Client: What surface of the target does this nanobody cover?

Consultant: Mainly a leucine-rich helix, the loop after it and a neighboring strand, dotted with arginines, on a bacterial DUF5615 domain-containing protein. Every structure and outcome here is computed, and none has been measured.

Client: These are the sequences, numbered sequentially rather than by an antibody scheme.

Target: MKFKIDENLPIELVNILQKAGYDAVSVLEESLRGCSDDMIVSVCKDEDRVLITLDTDFADICNYPPQKLPGIMVLRLRRYDKNHILKVVQRLILLLSVRPLKSRLWIVEETRVRIRE

Starting binder: QVQLQESGGGLVQAGGSLRLSCAASGTSFKIDAEGWYRQAPGKEREFVAAIGPGGRKVYADSVKGRFTISRDNAKNTVYLQMNSLKPEDTAVYYCAVGVEDEDEDVVDLYWGQGTQVTVSS

A basic question first: what do glutamine in place of the binder's Glu100 and tyrosine in place of Asp108 do to affinity?

Consultant: They leave predicted affinity about level. Salt bridges to target Arg99 and Arg112 disappear, while the tyrosine packs against Arg112, perhaps compensating. The parent sequence, meaning the best so far, stays.

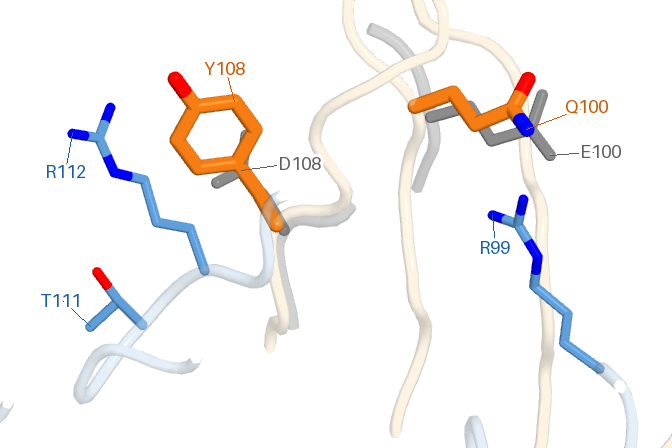
Positions 100 and 108 change to glutamine and tyrosine (old side chains gray, new orange) near target Arg99 and Arg112 (blue). In every panel, a dashed line is a polar contact in that particular model; the text counts only contacts that most of the models share.

Client: Can I order isoleucine in place of Asp32 and leucine in place of Gly98 without losing binding?

Consultant: No, predicted binding drops. Isoleucine gives up a salt bridge to target Arg99. Leucine presses against target Leu94 and Leu95, but binder Leu109 loses Leu95, suggesting that the bulk displaces CDR3.

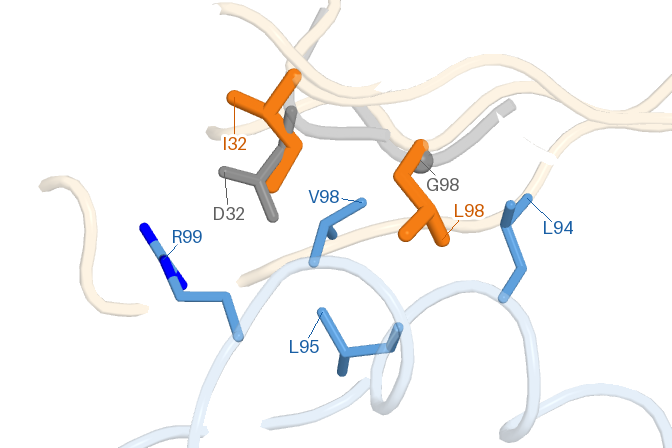
Ile32 and Leu98 with target Leu94, Leu95 and Arg99.

Client: Does isoleucine in place of Asp32, with arginine in place of Glu34, improve binding?

Consultant: Yes, in the model, and this candidate becomes the parent sequence. The contacts don't explain it: the bridge to target Arg99 goes, and CDR1 position 34 only grazes target Leu94 either way. It does cast suspicion on the previous candidate's Leu98.

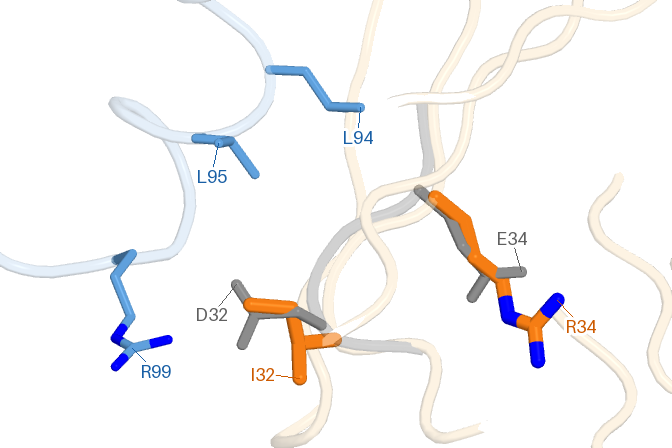
Ile32 and Arg34 with target Leu94 and Arg99.

Client: After methionine in place of Arg34 and threonine in place of Val107, how well does it bind?

Consultant: Probably about as well, by prediction. Methionine remains peripheral. Threonine, shaped like valine, preserves packing on target Leu95 and the backbone hydrogen bond to target Val113.

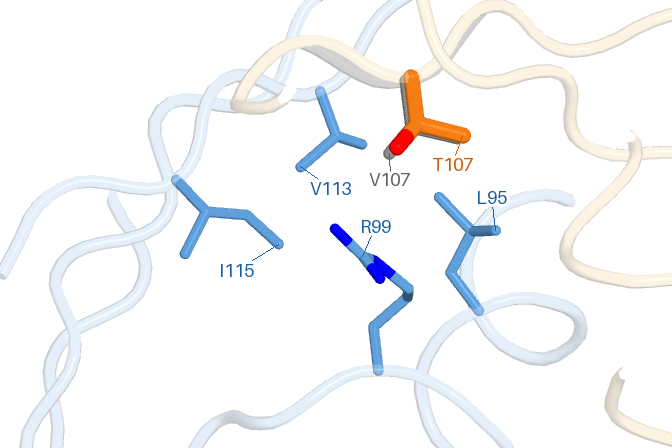
Thr107 with target Leu95 and Val113.

Client: Which way does affinity move with glutamine in place of Arg56 and isoleucine in place of Val107?

Consultant: Computed affinity stays put. CDR2 loses a hydrogen bond to the backbone of target Ser97, while isoleucine retains valine's contacts and also reaches target Arg99, possibly an even trade.

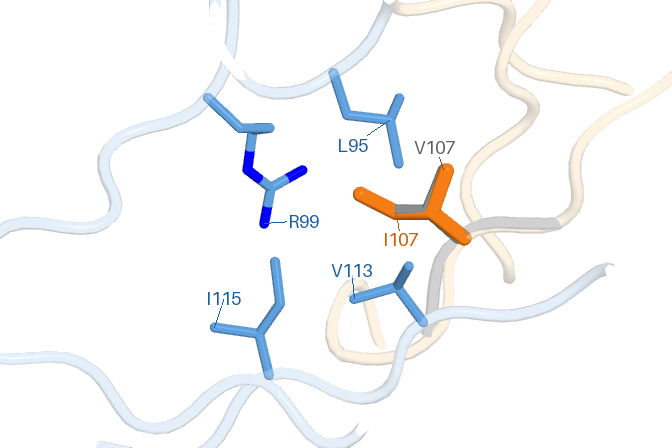
Ile107 with target Leu95, Arg99 and Val113.

Client: Is binding gained or reduced with phenylalanine in place of Gly35 and leucine in place of Val107?

Consultant: Greatly reduced, the model predicts, with no reliable pose to inspect. Gly35 lies near target Leu94, where a ring may not fit, though the leucine could contribute too.

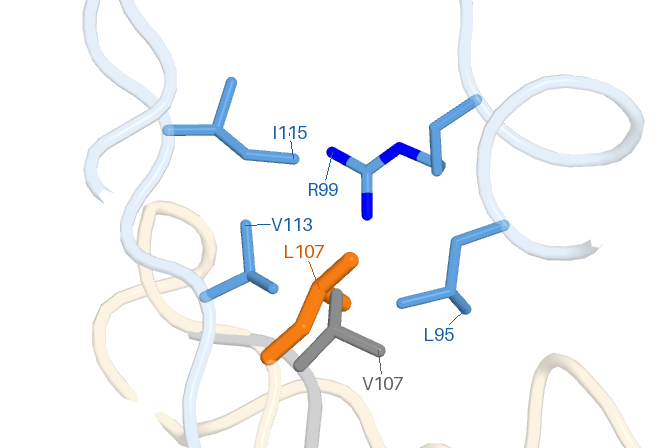
Leu107 with target Leu95 and Val113.

Client: What do leucine in place of Ala96 and tryptophan in place of Asp105 do to affinity?

Consultant: Little, as predicted. Leucine packs against target Arg91 and Leu94, but binder Leu109 and Tyr37 lose their respective packing there. Tryptophan rests on target Ile115, keeping the backbone bond. Gains and losses seem to cancel.

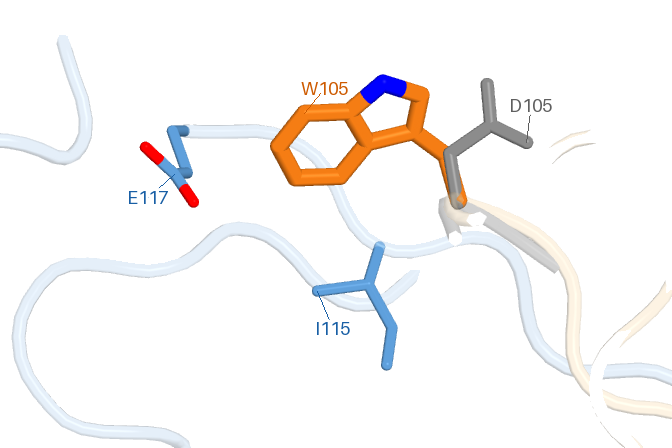
Trp105 with target Ile115.

Client: Can I safely order alanine in place of Gly35 and isoleucine in place of Glu100?

Consultant: Yes, modeled binding holds steady. Alanine's methyl fits against target Leu94, although binder Tyr37 loses that packing. Isoleucine replaces the salt bridge to target Arg99 with packing, so that charge again looks dispensable.

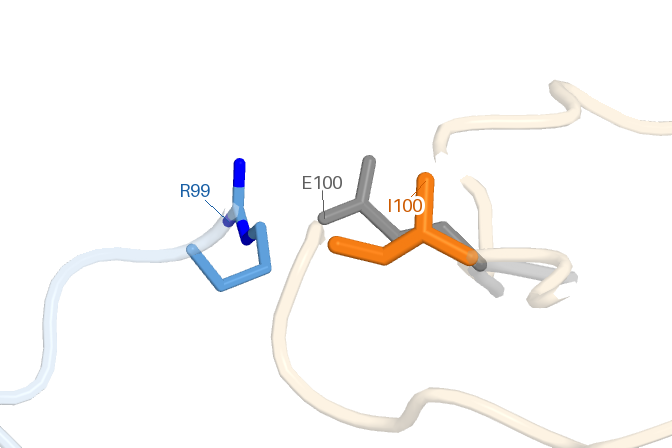
Ile100 with target Arg99.

Client: Do threonine in place of Val107 and proline in place of Leu109 improve binding?

Consultant: No, the prediction is roughly neutral. Proline, which has no amide hydrogen, moves onto target Leu94, and CDR3 loses backbone bonds to target Thr111, Val113 and Ile115. New salt bridges from binder Asp101 and Asp105 to target Arg112 may compensate.

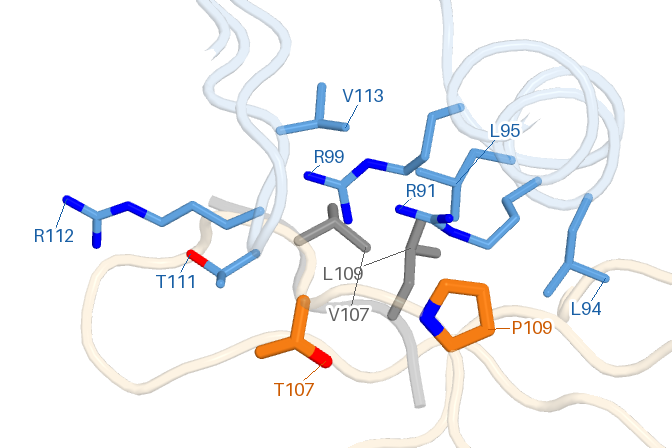
Thr107 and Pro109 with target Leu94, Thr111 and Arg112.

Client: After arginine in place of Gly35 and asparagine in place of Leu109, how well does it bind?

Consultant: Far less well, by prediction, and no dependable pose emerges. Asparagine removes a hydrophobic side chain from target Arg91 and Leu95, but I suspect crowding at position 35, as with phenylalanine.

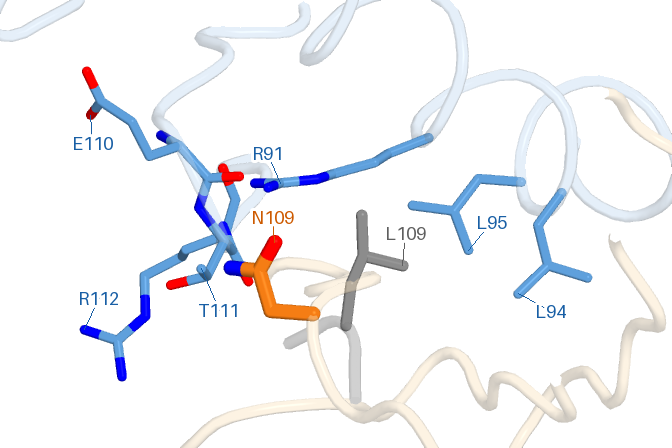
Asn109, overlaid on the earlier pose, with target Arg91, Leu95 and Thr111.

Client: Where does affinity go with serine in place of Gly98 and lysine in place of Asp105?

Consultant: Downward, in the model. Serine adds no firm contact, and binder Leu109 again leaves target Leu95. Lysine keeps the backbone bond to target Ile115, but its charge may suit this arginine-rich strand poorly.

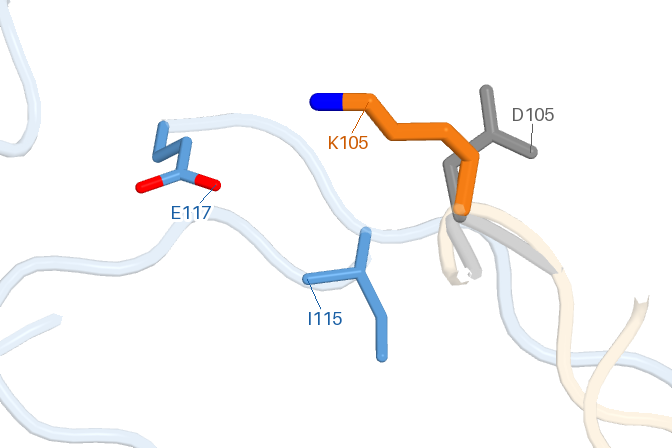
Lys105 with target Ile115 and Glu117.

Client: Is binding gained or reduced with tryptophan in place of Val97 and phenylalanine in place of Asp105?

Consultant: Predicted binding is reduced. Neither ring adds packing, while binder Ala33 loses target Val98 and binder Leu109 loses target Arg91. Since position 105 tolerated tryptophan, bulk at 97 is the likelier cause.

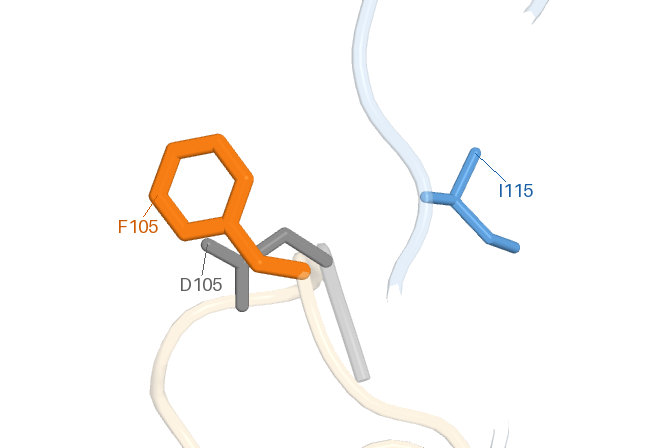
Phe105 with target Ile115.

Client: What do leucine in place of Gly98 and leucine in place of Asp108 do to affinity?

Consultant: They lower predicted affinity sharply. Leu108 trades the salt bridge to target Arg112 for packing. Leu98 meets target Leu94 and Leu95 again, while binder Leu109 loses Leu95 and hydrogen bonds to target Gln90 and Arg99 vanish, consistent with crowding.

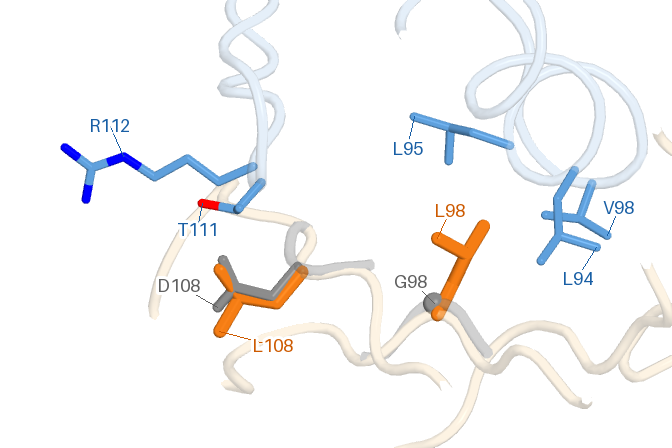
Leu98 and Leu108 with target Leu94, Leu95 and Arg112.

Client: Can I order asparagine in place of Ile51 and glutamate in place of Asp108 without losing binding?

Consultant: No, expect weaker binding. Glutamate keeps the charge, yet only packs against target Arg112, without the bridge. Ile51 merely brushed target Val98, and asparagine has no stable contact; it might disturb CDR2's hydrophobic support.

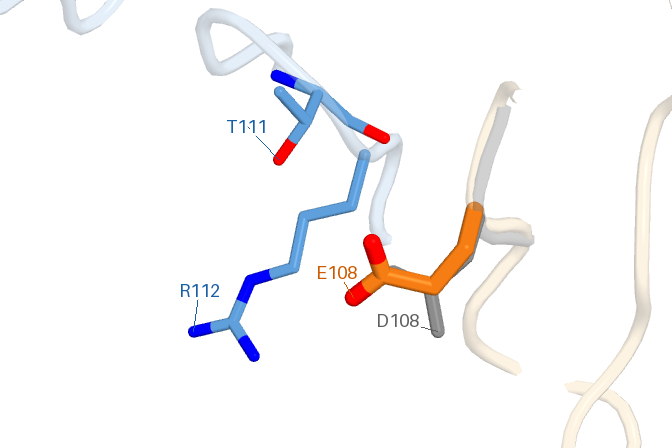
Glu108 with target Thr111 and Arg112.

Client: Do asparagine in place of Val58 and glycine in place of Leu109 improve binding?

Consultant: Yes, by prediction, making this the parent sequence. Position 58, previously packed on target Ser97, now hydrogen-bonds to target Tyr22. Glycine sheds leucine's packing, and CDR3 shifts: binder Asp108 takes over the backbone bond to target Thr111 and forms a salt bridge with target Arg91. Flexibility may allow that shift, but neither substitution can be credited alone.

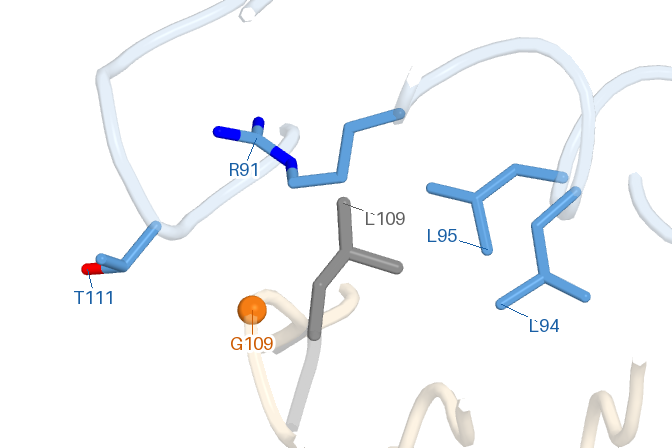
Gly109 with target Arg91, Leu95 and Thr111.

Client: After lysine in place of Gly35 and tyrosine in place of Pro53, how well does it bind?

Consultant: Much less well, according to the model, which finds no convincing pose. Pro53 had packed against target Val98 and may matter, but a large side chain at 35 is again suspect.

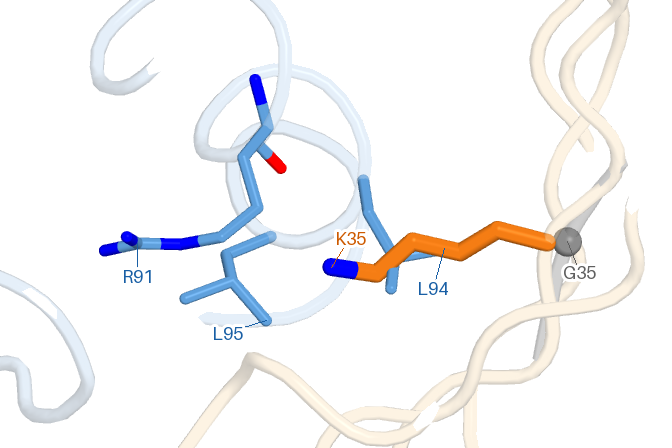
Lys35, overlaid on the earlier pose, with target Arg91, Leu94 and Leu95.

Client: Which way does affinity move with arginine in place of Val107 and leucine in place of Asp108?

Consultant: Upward, as computed, and both enter the parent sequence. Leucine gives up the bridge to target Arg91 but packs against it and target Leu92, keeping the backbone bond. The shifted loop seems to offer it a more hydrophobic setting than before. Arginine packs against target Arg112, which valine only skimmed, despite their like charges. Their separate contributions are unknown.

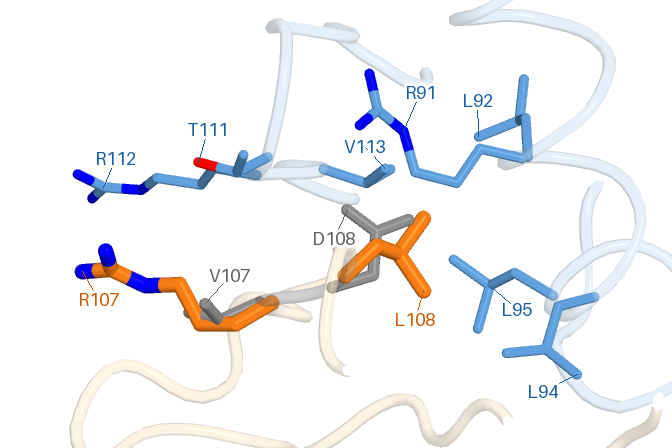
Arg107 and Leu108 with target Arg91, Leu92 and Arg112.

Client: Is binding gained or reduced with methionine in place of Arg56 and tyrosine in place of Gly98?

Consultant: Reduced, in the prediction. Position 56 stays marginal. Tyrosine packs against target Leu94 and Leu95 and hydrogen-bonds to target Arg91's backbone, but binder Ile32 and Ala33 lose their packing. It may wedge CDR1 away.

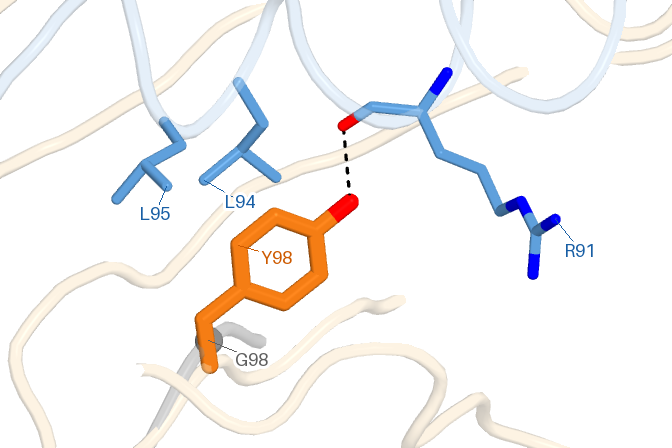
Tyr98 with target Arg91, Leu94 and Leu95.

Client: What do proline in place of Gly52 and arginine in place of Asp103 do to affinity?

Consultant: Predicted affinity barely changes. Proline gains packing on target Val98 while binder Ala50 loses target Leu94, and arginine brings a like charge near target Arg112. The parent sequence stays.

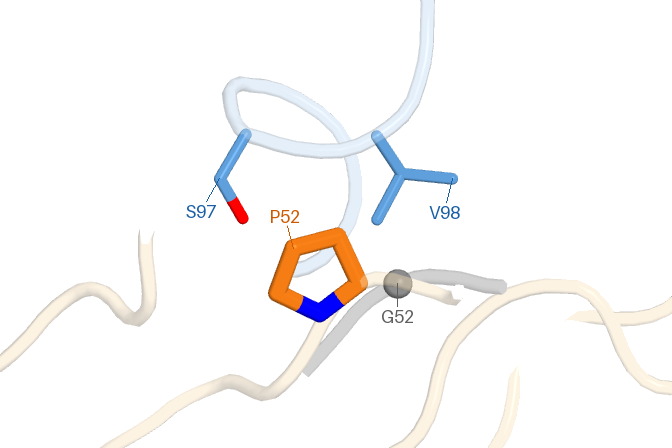
Pro52 with target Ser97 and Val98.

Client: Which design is best overall?

Consultant: The one carrying Ile32, Arg34, Asn58, Arg107, Leu108 and Gly109. It is predicted to bind far better than the start, with a confidently modeled interface.

Final binder: QVQLQESGGGLVQAGGSLRLSCAASGTSFKIIARGWYRQAPGKEREFVAAIGPGGRKNYADSVKGRFTISRDNAKNTVYLQMNSLKPEDTAVYYCAVGVEDEDEDVRLGYWGQGTQVTVSS

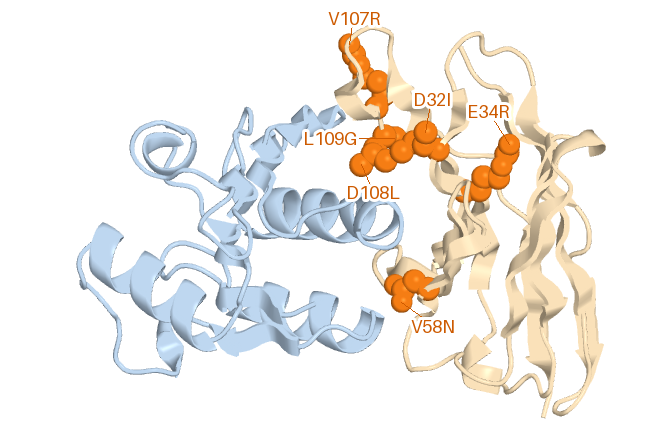
The final complex, target pale blue and binder pale orange, with side chains that differ from the start as orange spheres.

Client: What does this target want from a binder?

Consultant: The predictions favor framework aromatics on the helix: binder Tyr37 packs and hydrogen-bonds along target Gln90, Arg91 and Leu94, Phe47 covers target Ile93, and Trp111 meets target Arg91. These were never substituted, so their importance is inferred from contacts. Small binder residues, Ala33 and Ala50, flank target Leu94, and polar Asn58 reaches target Tyr22.

In CDR3, they favor hydrophobic Val106 and Leu108, which pack on the helix while their backbones pair with target Val113 and Thr111, followed by flexible Gly109. Acidic binder Asp105 meets target Arg112 and Arg116, though several salt bridges elsewhere appear expendable.

They favor avoiding anything larger than alanine at binder position 35, and keeping glycine at 98, where every replacement came in a weaker candidate. Those substitutions all had partners, but the pattern suggests that bulk near target Leu94 costs more than its contacts repay.